The binder covers a patch of the DUF6894 domain-containing protein from Devosia pacifica where a helix lies beside a pair of strands and a loop. Hydrophobic side chains share this surface with serines and charged residues. All structures and binding effects described here are computed, and none has been measured.

Target sequence: MPRYFLNIIDHDETIADPDGSEFATFALAQAEALRSVRELVASRILQGRSLDHMRINVCDGEGLVLGTITAQEVVKFD

Starting design, a 91-residue minibinder: MSESERLWEELREVLRKRDITAMRSARFLYLRVLEGGRYRYVAIKYKPFKSVEELLRVIADKLPGRLGYDEIVEKLRERGVDVEEQERVVR

Predicted starting complex, target first:
């Protein structure tokens, strides 16, 4: 299975995923990244921290960014 | 490499073998835990830890049922890191 790296980006700091994870497809990796951003957002809210400029980049083994999930995408206000 | 960097490298490998990815930022240690095919994130805020032992106990407290303090110490010793001889290095 292909290996994807879910790097956390916080403003201009890249918090690298050194291990990566195997997913059968990019769509599955992206779905997991979406859940991961949701978890990180919930944690920041509980800590009283800003959500600004927080996101996950889904990368391949060569460092190519295949997709990005932002905090704004997972937070909904009606 | 410095003794601090060696500690972090070996700790990362101990955690990785239990499906836990340690991801360090300027202010937090993130632990990404694989459970039942899903990720769960734990964040540990850096503080002036009194010892490596204190740091490892905080880590173990965040991983109930996954990896205990004594297990971490044992695995680090197997990899050539003696926790009791470590200086306070968490930067």
């Amino acid at each position: 299975m292909p290996r994807y790296f879910l790097n956390i980006i916080d403003h201009d700091e890249t918090i690298a995923d050194p291990d990566g994870s195997e997913f059968a497809t990019f769509a599955l990796a992206q779905a997991e990244a979406l859940r991961s951003v949701r978890e990180l957002v919930a944690s920041r809210i509980l800590q009283g921290r800003s959500l600004d400029h927080m996101r996950i980049n889904v990368c391949d083994g060569e460092g190519l960014v295949l997709g990005t999930i932002t905090a704004q995408e997972v937070v909904k206000f009606d | 490499m410095s003794e601090s960097e060696r500690l972090w490298e070996e700790l990362r490998e101990v955690l990785r073998k239990r499906d836990i990815t340690a991801m360090r930022s300027a202010r937090f240690l993130y632990l990404r835990v694989l459970e039942g095919g899903r990720y769960r994130y734990v964040a540990i805020k850096y503080k002036p830890f009194k010892s490596v032992e204190e740091l490892l106990r905080v880590i173990a407290d965040k991983l109930p049922g996954r990896l205990g303090y004594d297990e971490i110490v044992e695995k680090l010793r197997e990899r050539g890191v003696d926790v009791e001889e470590q200086e306070r290095v968490v930067r």

The binder meets the target mainly through three strands and its first helix. Each step swaps binder residues in the reference, the best design so far.

## Step 1: R40A

The binder's R40, in its third strand, only grazes target E39. With R40A, predicted affinity falls and the swap is dropped. The variant has no reliable pose. So light a contact hardly explains this, though arginine may offer some attraction to the glutamate.

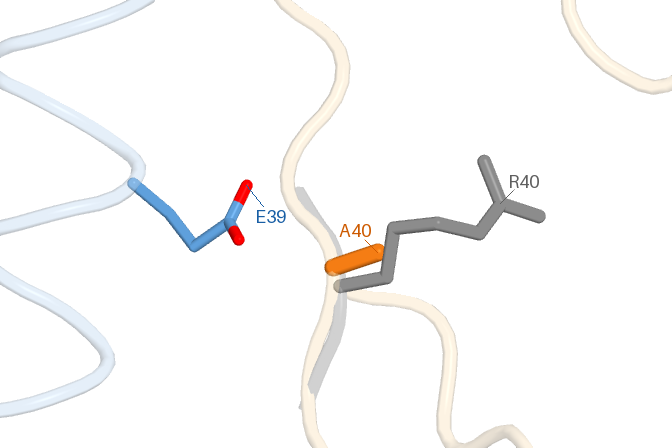
R40A near target E39, with the old side chain gray, the new one orange and target residues blue. Dashes in these pictures mark polar contacts in a single prediction; the text follows the consensus of the predictions, so the two can differ.

## Step 2: K17R+T21S+A26G+R88E

Binder T21 packs against target P18 and D19 and hydrogen-bonds to D19, while A26 makes a backbone hydrogen bond to target E13. K17 and R88 have no steady partner. The variant ranks worse and is set aside, its placement uncertain. Serine lacks threonine's methyl group and glycine may loosen the loop, but neither effect is isolated.

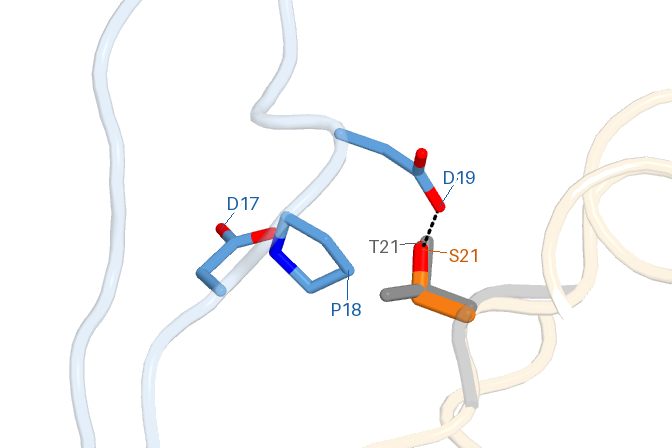
T21S with target D17, P18 and D19.

## Step 3: R12V+I20H+R38N+A43L

Binder R12 rests on target P18 and forms a salt bridge with D19. I20, R38 and A43 brush target D19, E32 and Q47, respectively. Predicted affinity is far lower, so the reference stands. No dependable pose emerges. Losing the salt bridge is one plausible cost among the four swaps.

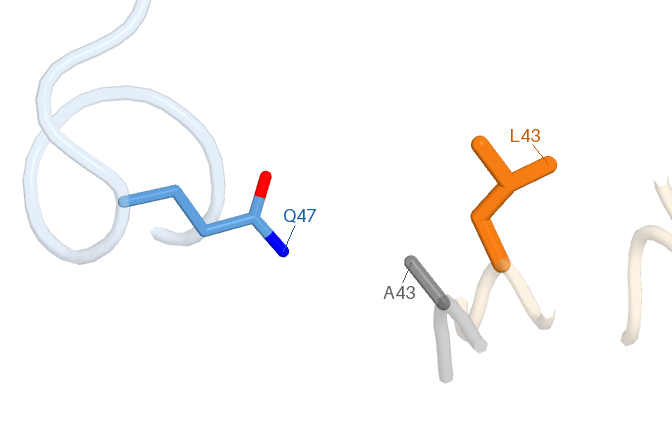
A43L near target Q47, with the variant laid onto the earlier design's pose.

## Step 4: M23L+A26N+Y39N+Y41L

Binder M23 lies against target I8, I15 and D17, and A26's backbone bonds to E13. Binder Y39 hydrogen-bonds to target S21 and meets E32 through packing and a backbone bond. Y41 hydrogen-bonds to target S36 and covers S36, E39 and L40.

The predicted effect is strongly negative, and the set is discarded. The pose is unresolved. Removing both rings probably strips away much packing, though the swaps cannot be judged separately.

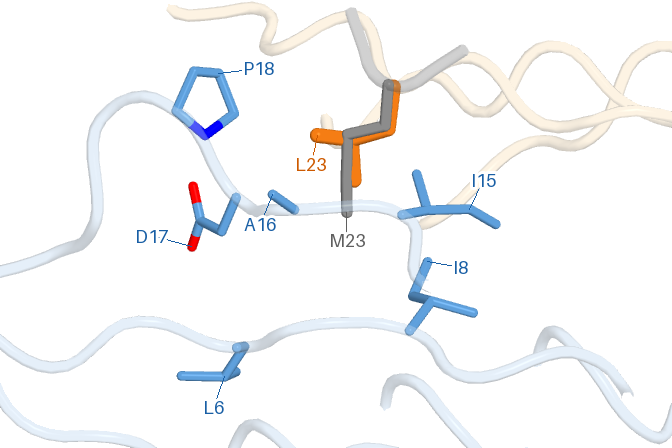
M23L with target L6, I8, I15, A16, D17 and P18.

## Step 5: Y41F

This swap removes only the hydroxyl from binder Y41, which sits on the target helix and hydrogen-bonds to S36. Predicted affinity falls, and tyrosine stays. No convincing pose is found, but the result suggests that this ring benefits from a group able to bond to the serine.

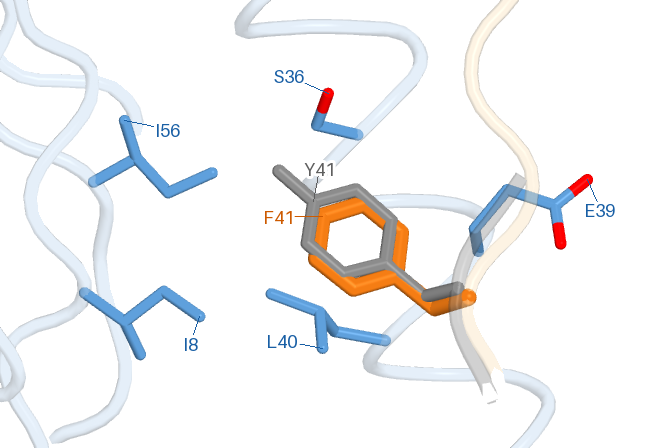
Y41F with target I8, S36, E39, L40 and I56.

## Step 6: M23N

Binder M23 reaches from the first strand to target I8, I15 and D17. The asparagine variant ranks far worse and is rejected. It cannot be placed with confidence. A short, polar amide is probably a poor substitute for a flexible, hydrophobic chain beside two isoleucines.

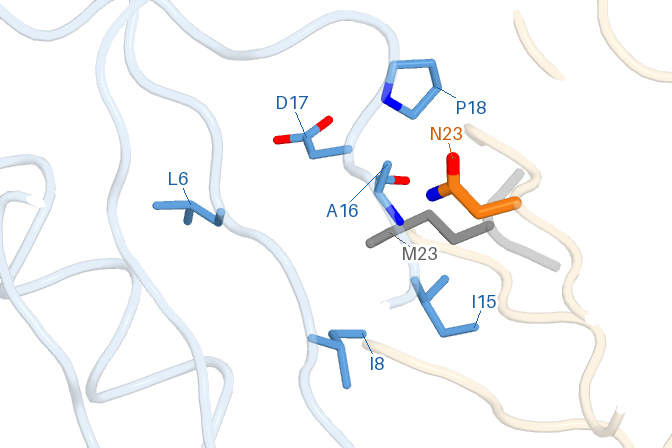
M23N with target L6, I8, I15, A16, D17 and P18.

## Step 7: R32W

Binder R32, in the second strand, forms a salt bridge with target D17. With tryptophan there, predicted affinity falls sharply, so arginine remains. The pose is again uncertain. A bulky, neutral ring cannot balance the aspartate's charge and may also crowd the target loop.

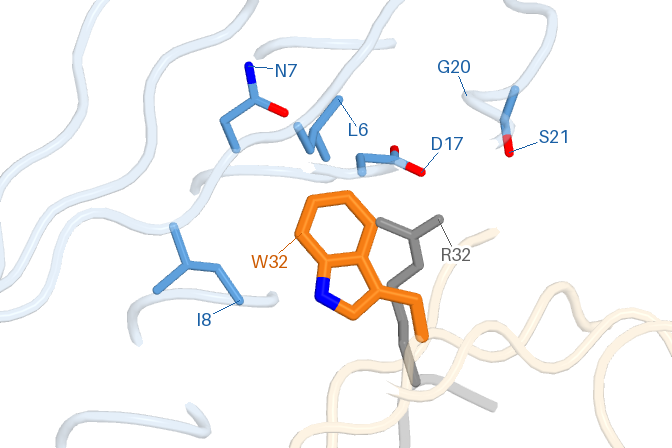
R32W with target L6, N7, I8, D17, G20 and S21.

## Step 8: F28L

Binder F28 packs against target R49. Predicted affinity rises with leucine, and this variant becomes the reference.

L28 only skims target I15 and R49. Elsewhere, binder M23 gains target A16 and Y30 gains I8, while S25 leaves I15 and R27 moves away from the like-charged R49. The smaller side chain may help by letting its neighbors settle.

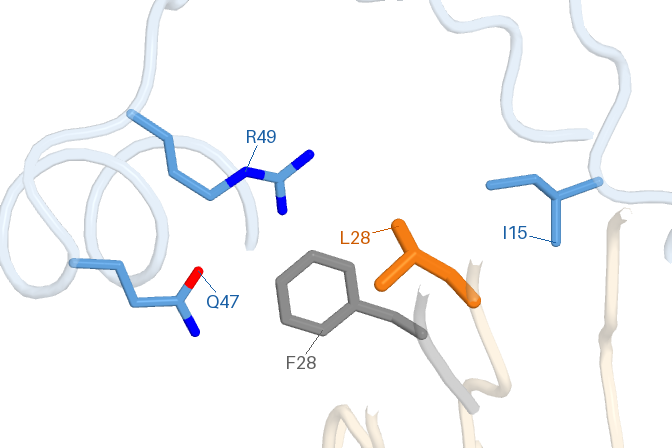
F28L with target I15, Q47 and R49.

## Step 9: Y41W

In the new reference, binder Y41 packs on target I8, S36 and L40, with a hydrogen bond to S36 and a backbone bond to E39. The predicted effect of tryptophan is positive, and the swap is kept.

W41 preserves these contacts and adds packing on E39, while binder Y39 now also rests on target S21. The indole offers a broader surface and an NH donor. This would explain why tryptophan suits the site and phenylalanine, with no side-chain donor, does not.

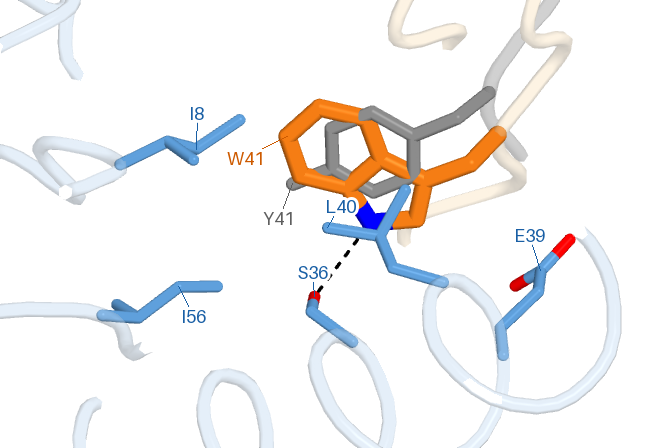
Y41W with target I8, S36, E39, L40 and I56.

## Step 10: L28Q+Y39V

Binder L28 lightly meets target R49. Y39 now nestles among target L6, S21, F23 and E32, retaining its bonds to S21 and E32. Predicted affinity is much lower, and neither swap survives.

Q28 packs on target I15, but V39 merely grazes E32 and E39, and binder R38 loses its packing on R35. Valine seems too short to replace the ring, although Q28 may share the cost.

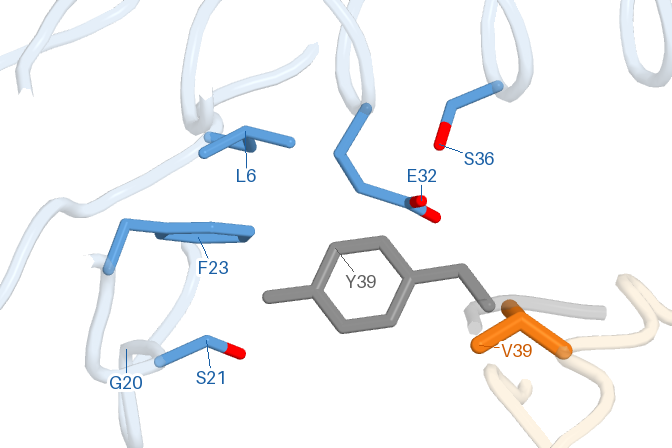
Y39V with target L6, G20, S21, F23, E32 and S36.

## Step 11: T21A+M23K+L28V+Y39W

Binder T21 holds target P18 and D19, M23 covers I8 and I15 through D17, L28 brushes R49, and Y39 occupies the site by L6 and F23. The combination ranks far worse and is abandoned, with no trustworthy pose. Possible causes include the lost threonine hydrogen bond, a charge beside the isoleucines and an oversized ring.

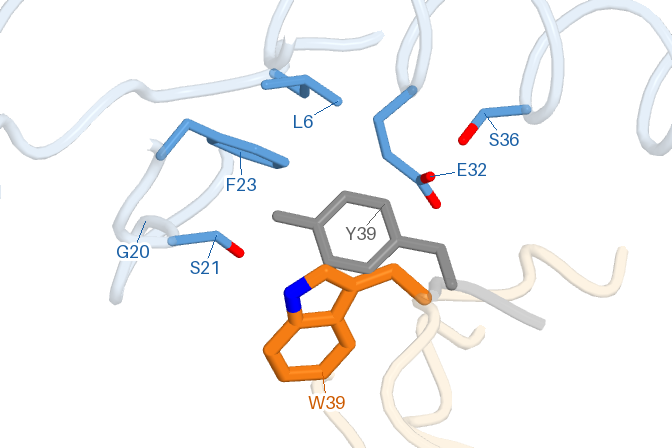
Y39W with target L6, G20, S21, F23, E32 and S36.

## Step 12: Y39F+A43V

Binder Y39 hydrogen-bonds to target S21 and packs around L6, F23 and E32, whereas A43 now has no steady contact. Predicted affinity is higher, and both swaps enter the reference.

F39 gives up the bond to S21 but retains the packing and the backbone bond to E32. V43 lightly contacts target L40, S43 and Q47. The hydroxyl thus appears dispensable at binder position 39, although either swap could supply the gain.

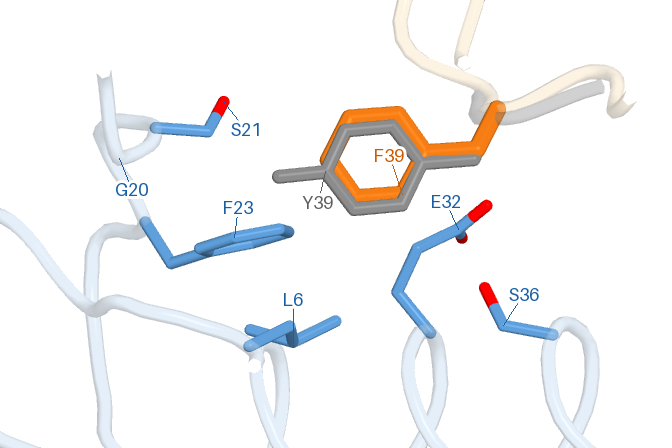
Y39F with target L6, G20, S21, F23, E32 and S36.

## Step 13: I20V+A22L+R27E+K45P

Binder I20, A22 and K45 make glancing contacts with target D19, P18 and Q47, respectively. R27 again sits near the like-charged target R49. The variant ranks better, and all four swaps are carried forward.

E27 forms a salt bridge with R49 and P45 packs on Q47, while V20 and L22 remain peripheral. Turning repulsion into attraction is a likely contributor, but it is not tested alone.

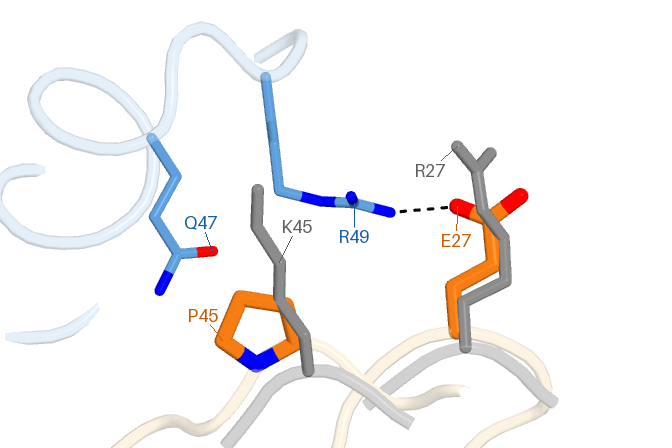
R27E+K45P with target Q47 and R49.

## Step 14: L22M+F39P+R40K+W41S

Binder L22 and R40 just reach target P18 and E39. F39 packs by target L6 and F23, and W41 spans I8 and the helix. Predicted affinity falls steeply, leaving the reference unchanged.

The pose shifts. P39 packs only on target S21 and F23, and S41 hydrogen-bonds to E32 and S36 but misses I8 and L40. K40 approaches the like-charged target R35, M22 has no steady partner, and A26 loses its bond to target E13. The new polar contacts apparently cannot replace the aromatic packing, and proline may also distort the strand.

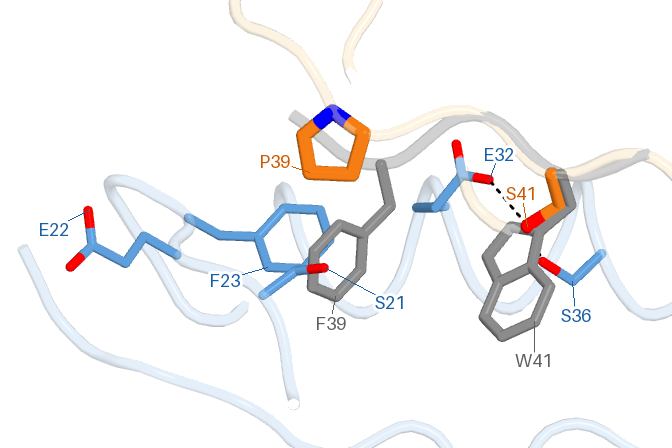
W41S and F39P with target S21, E22, F23, E32 and S36, the old binder laid onto the new pose.

## Step 15: R88E

Binder R88 lies in a loop with no steady target contact. Predicted affinity is essentially unchanged, and the swap is not adopted. E88 also finds no partner, which suggests that the loss in step 2 came from the other swaps.

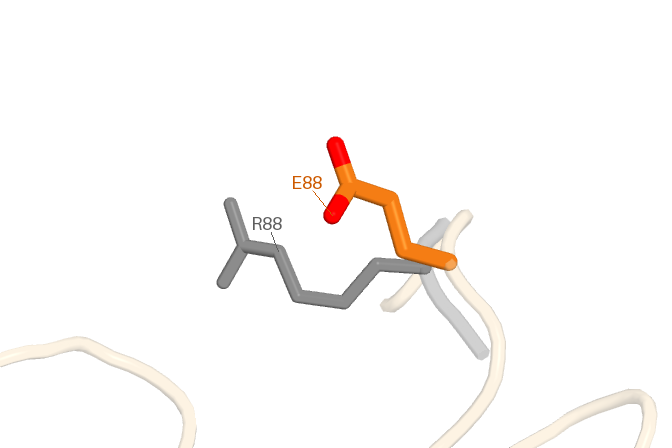
R88E, with no target residue close enough to be drawn.

## Step 16: L7F+A26S

Binder L7 makes no lasting contact, and A26 bonds to target E13 through its backbone. The variant ranks about the same, so the reference holds. F7 stays off the interface. S26 adds a side-chain hydrogen bond to E13, while binder Y30 loses its packing on target I15, and these changes may cancel.

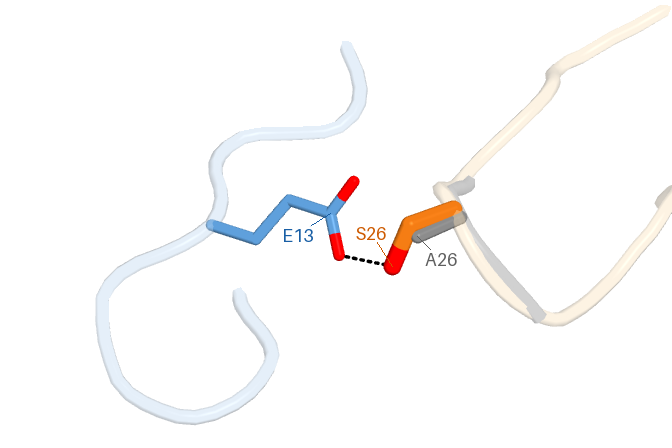
A26S with target E13.

## Step 17: S4A+R88E

Neither binder S4, in the first helix, nor R88 steadily touches the target. The predicted effect is neutral, and the pair is left out. A4 and E88 also lack contacts, which probably explains the indifference.

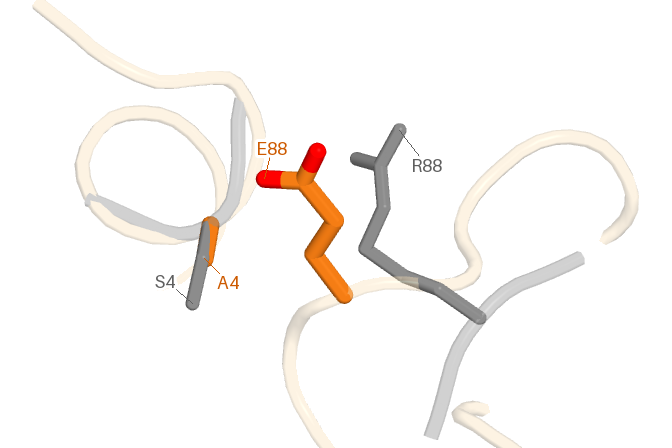
S4A+R88E, with no target residue close enough to be drawn.

## The design and its interface

The best design is the reference from step 13, carrying I20V+A22L+R27E+F28L+Y39F+Y41W+A43V+K45P. It ranks far better than the start, and its interface is predicted with confidence.

Final sequence: MSESERLWEELREVLRKRDVTLMRSAELLYLRVLEGGRFRWVVIPYKPFKSVEELLRVIADKLPGRLGYDEIVEKLRERGVDVEEQERVVR

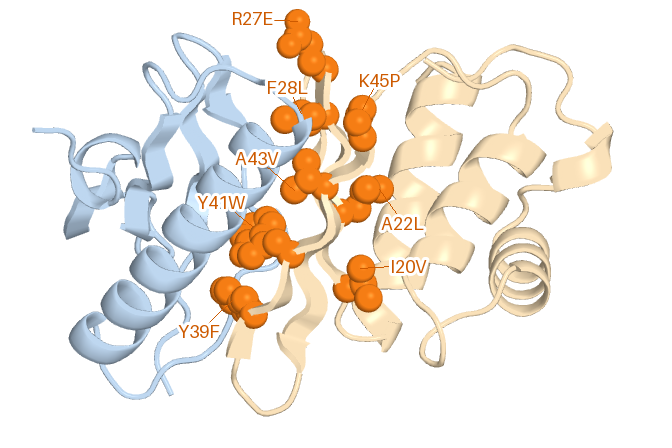
The final complex, with the target pale blue, the binder pale orange and side chains that differ from the start as orange spheres.

The predictions favor a center of aromatic and hydrophobic side chains. Binder position 41 prefers a large ring with a hydrogen-bond donor, best tryptophan among those tried, covering target I8 and L40 and bonding to S36. Position 39 suits phenylalanine or tyrosine against target L6 and F23. Binder M23 and Y30 cover target I8 and I15, and leucine is favored over phenylalanine at binder position 28.

Around this center, the favored design matches the target's polar groups: binder R32 pairs with D17, E27 with R49 and T21 with D19, while the A26 backbone bonds to E13. Binder V43 and P45 extend the contact to target S43 and Q47.

The predictions argue against a short polar residue at binder position 23 and against replacing R32 with a neutral ring or R40 with alanine. Small residues at 39 and 41 also look unfavorable, though they appear only in combined swaps. The swaps tried at binder positions 4, 7 and 88, which have no steady target contact, offer no evident predicted gain.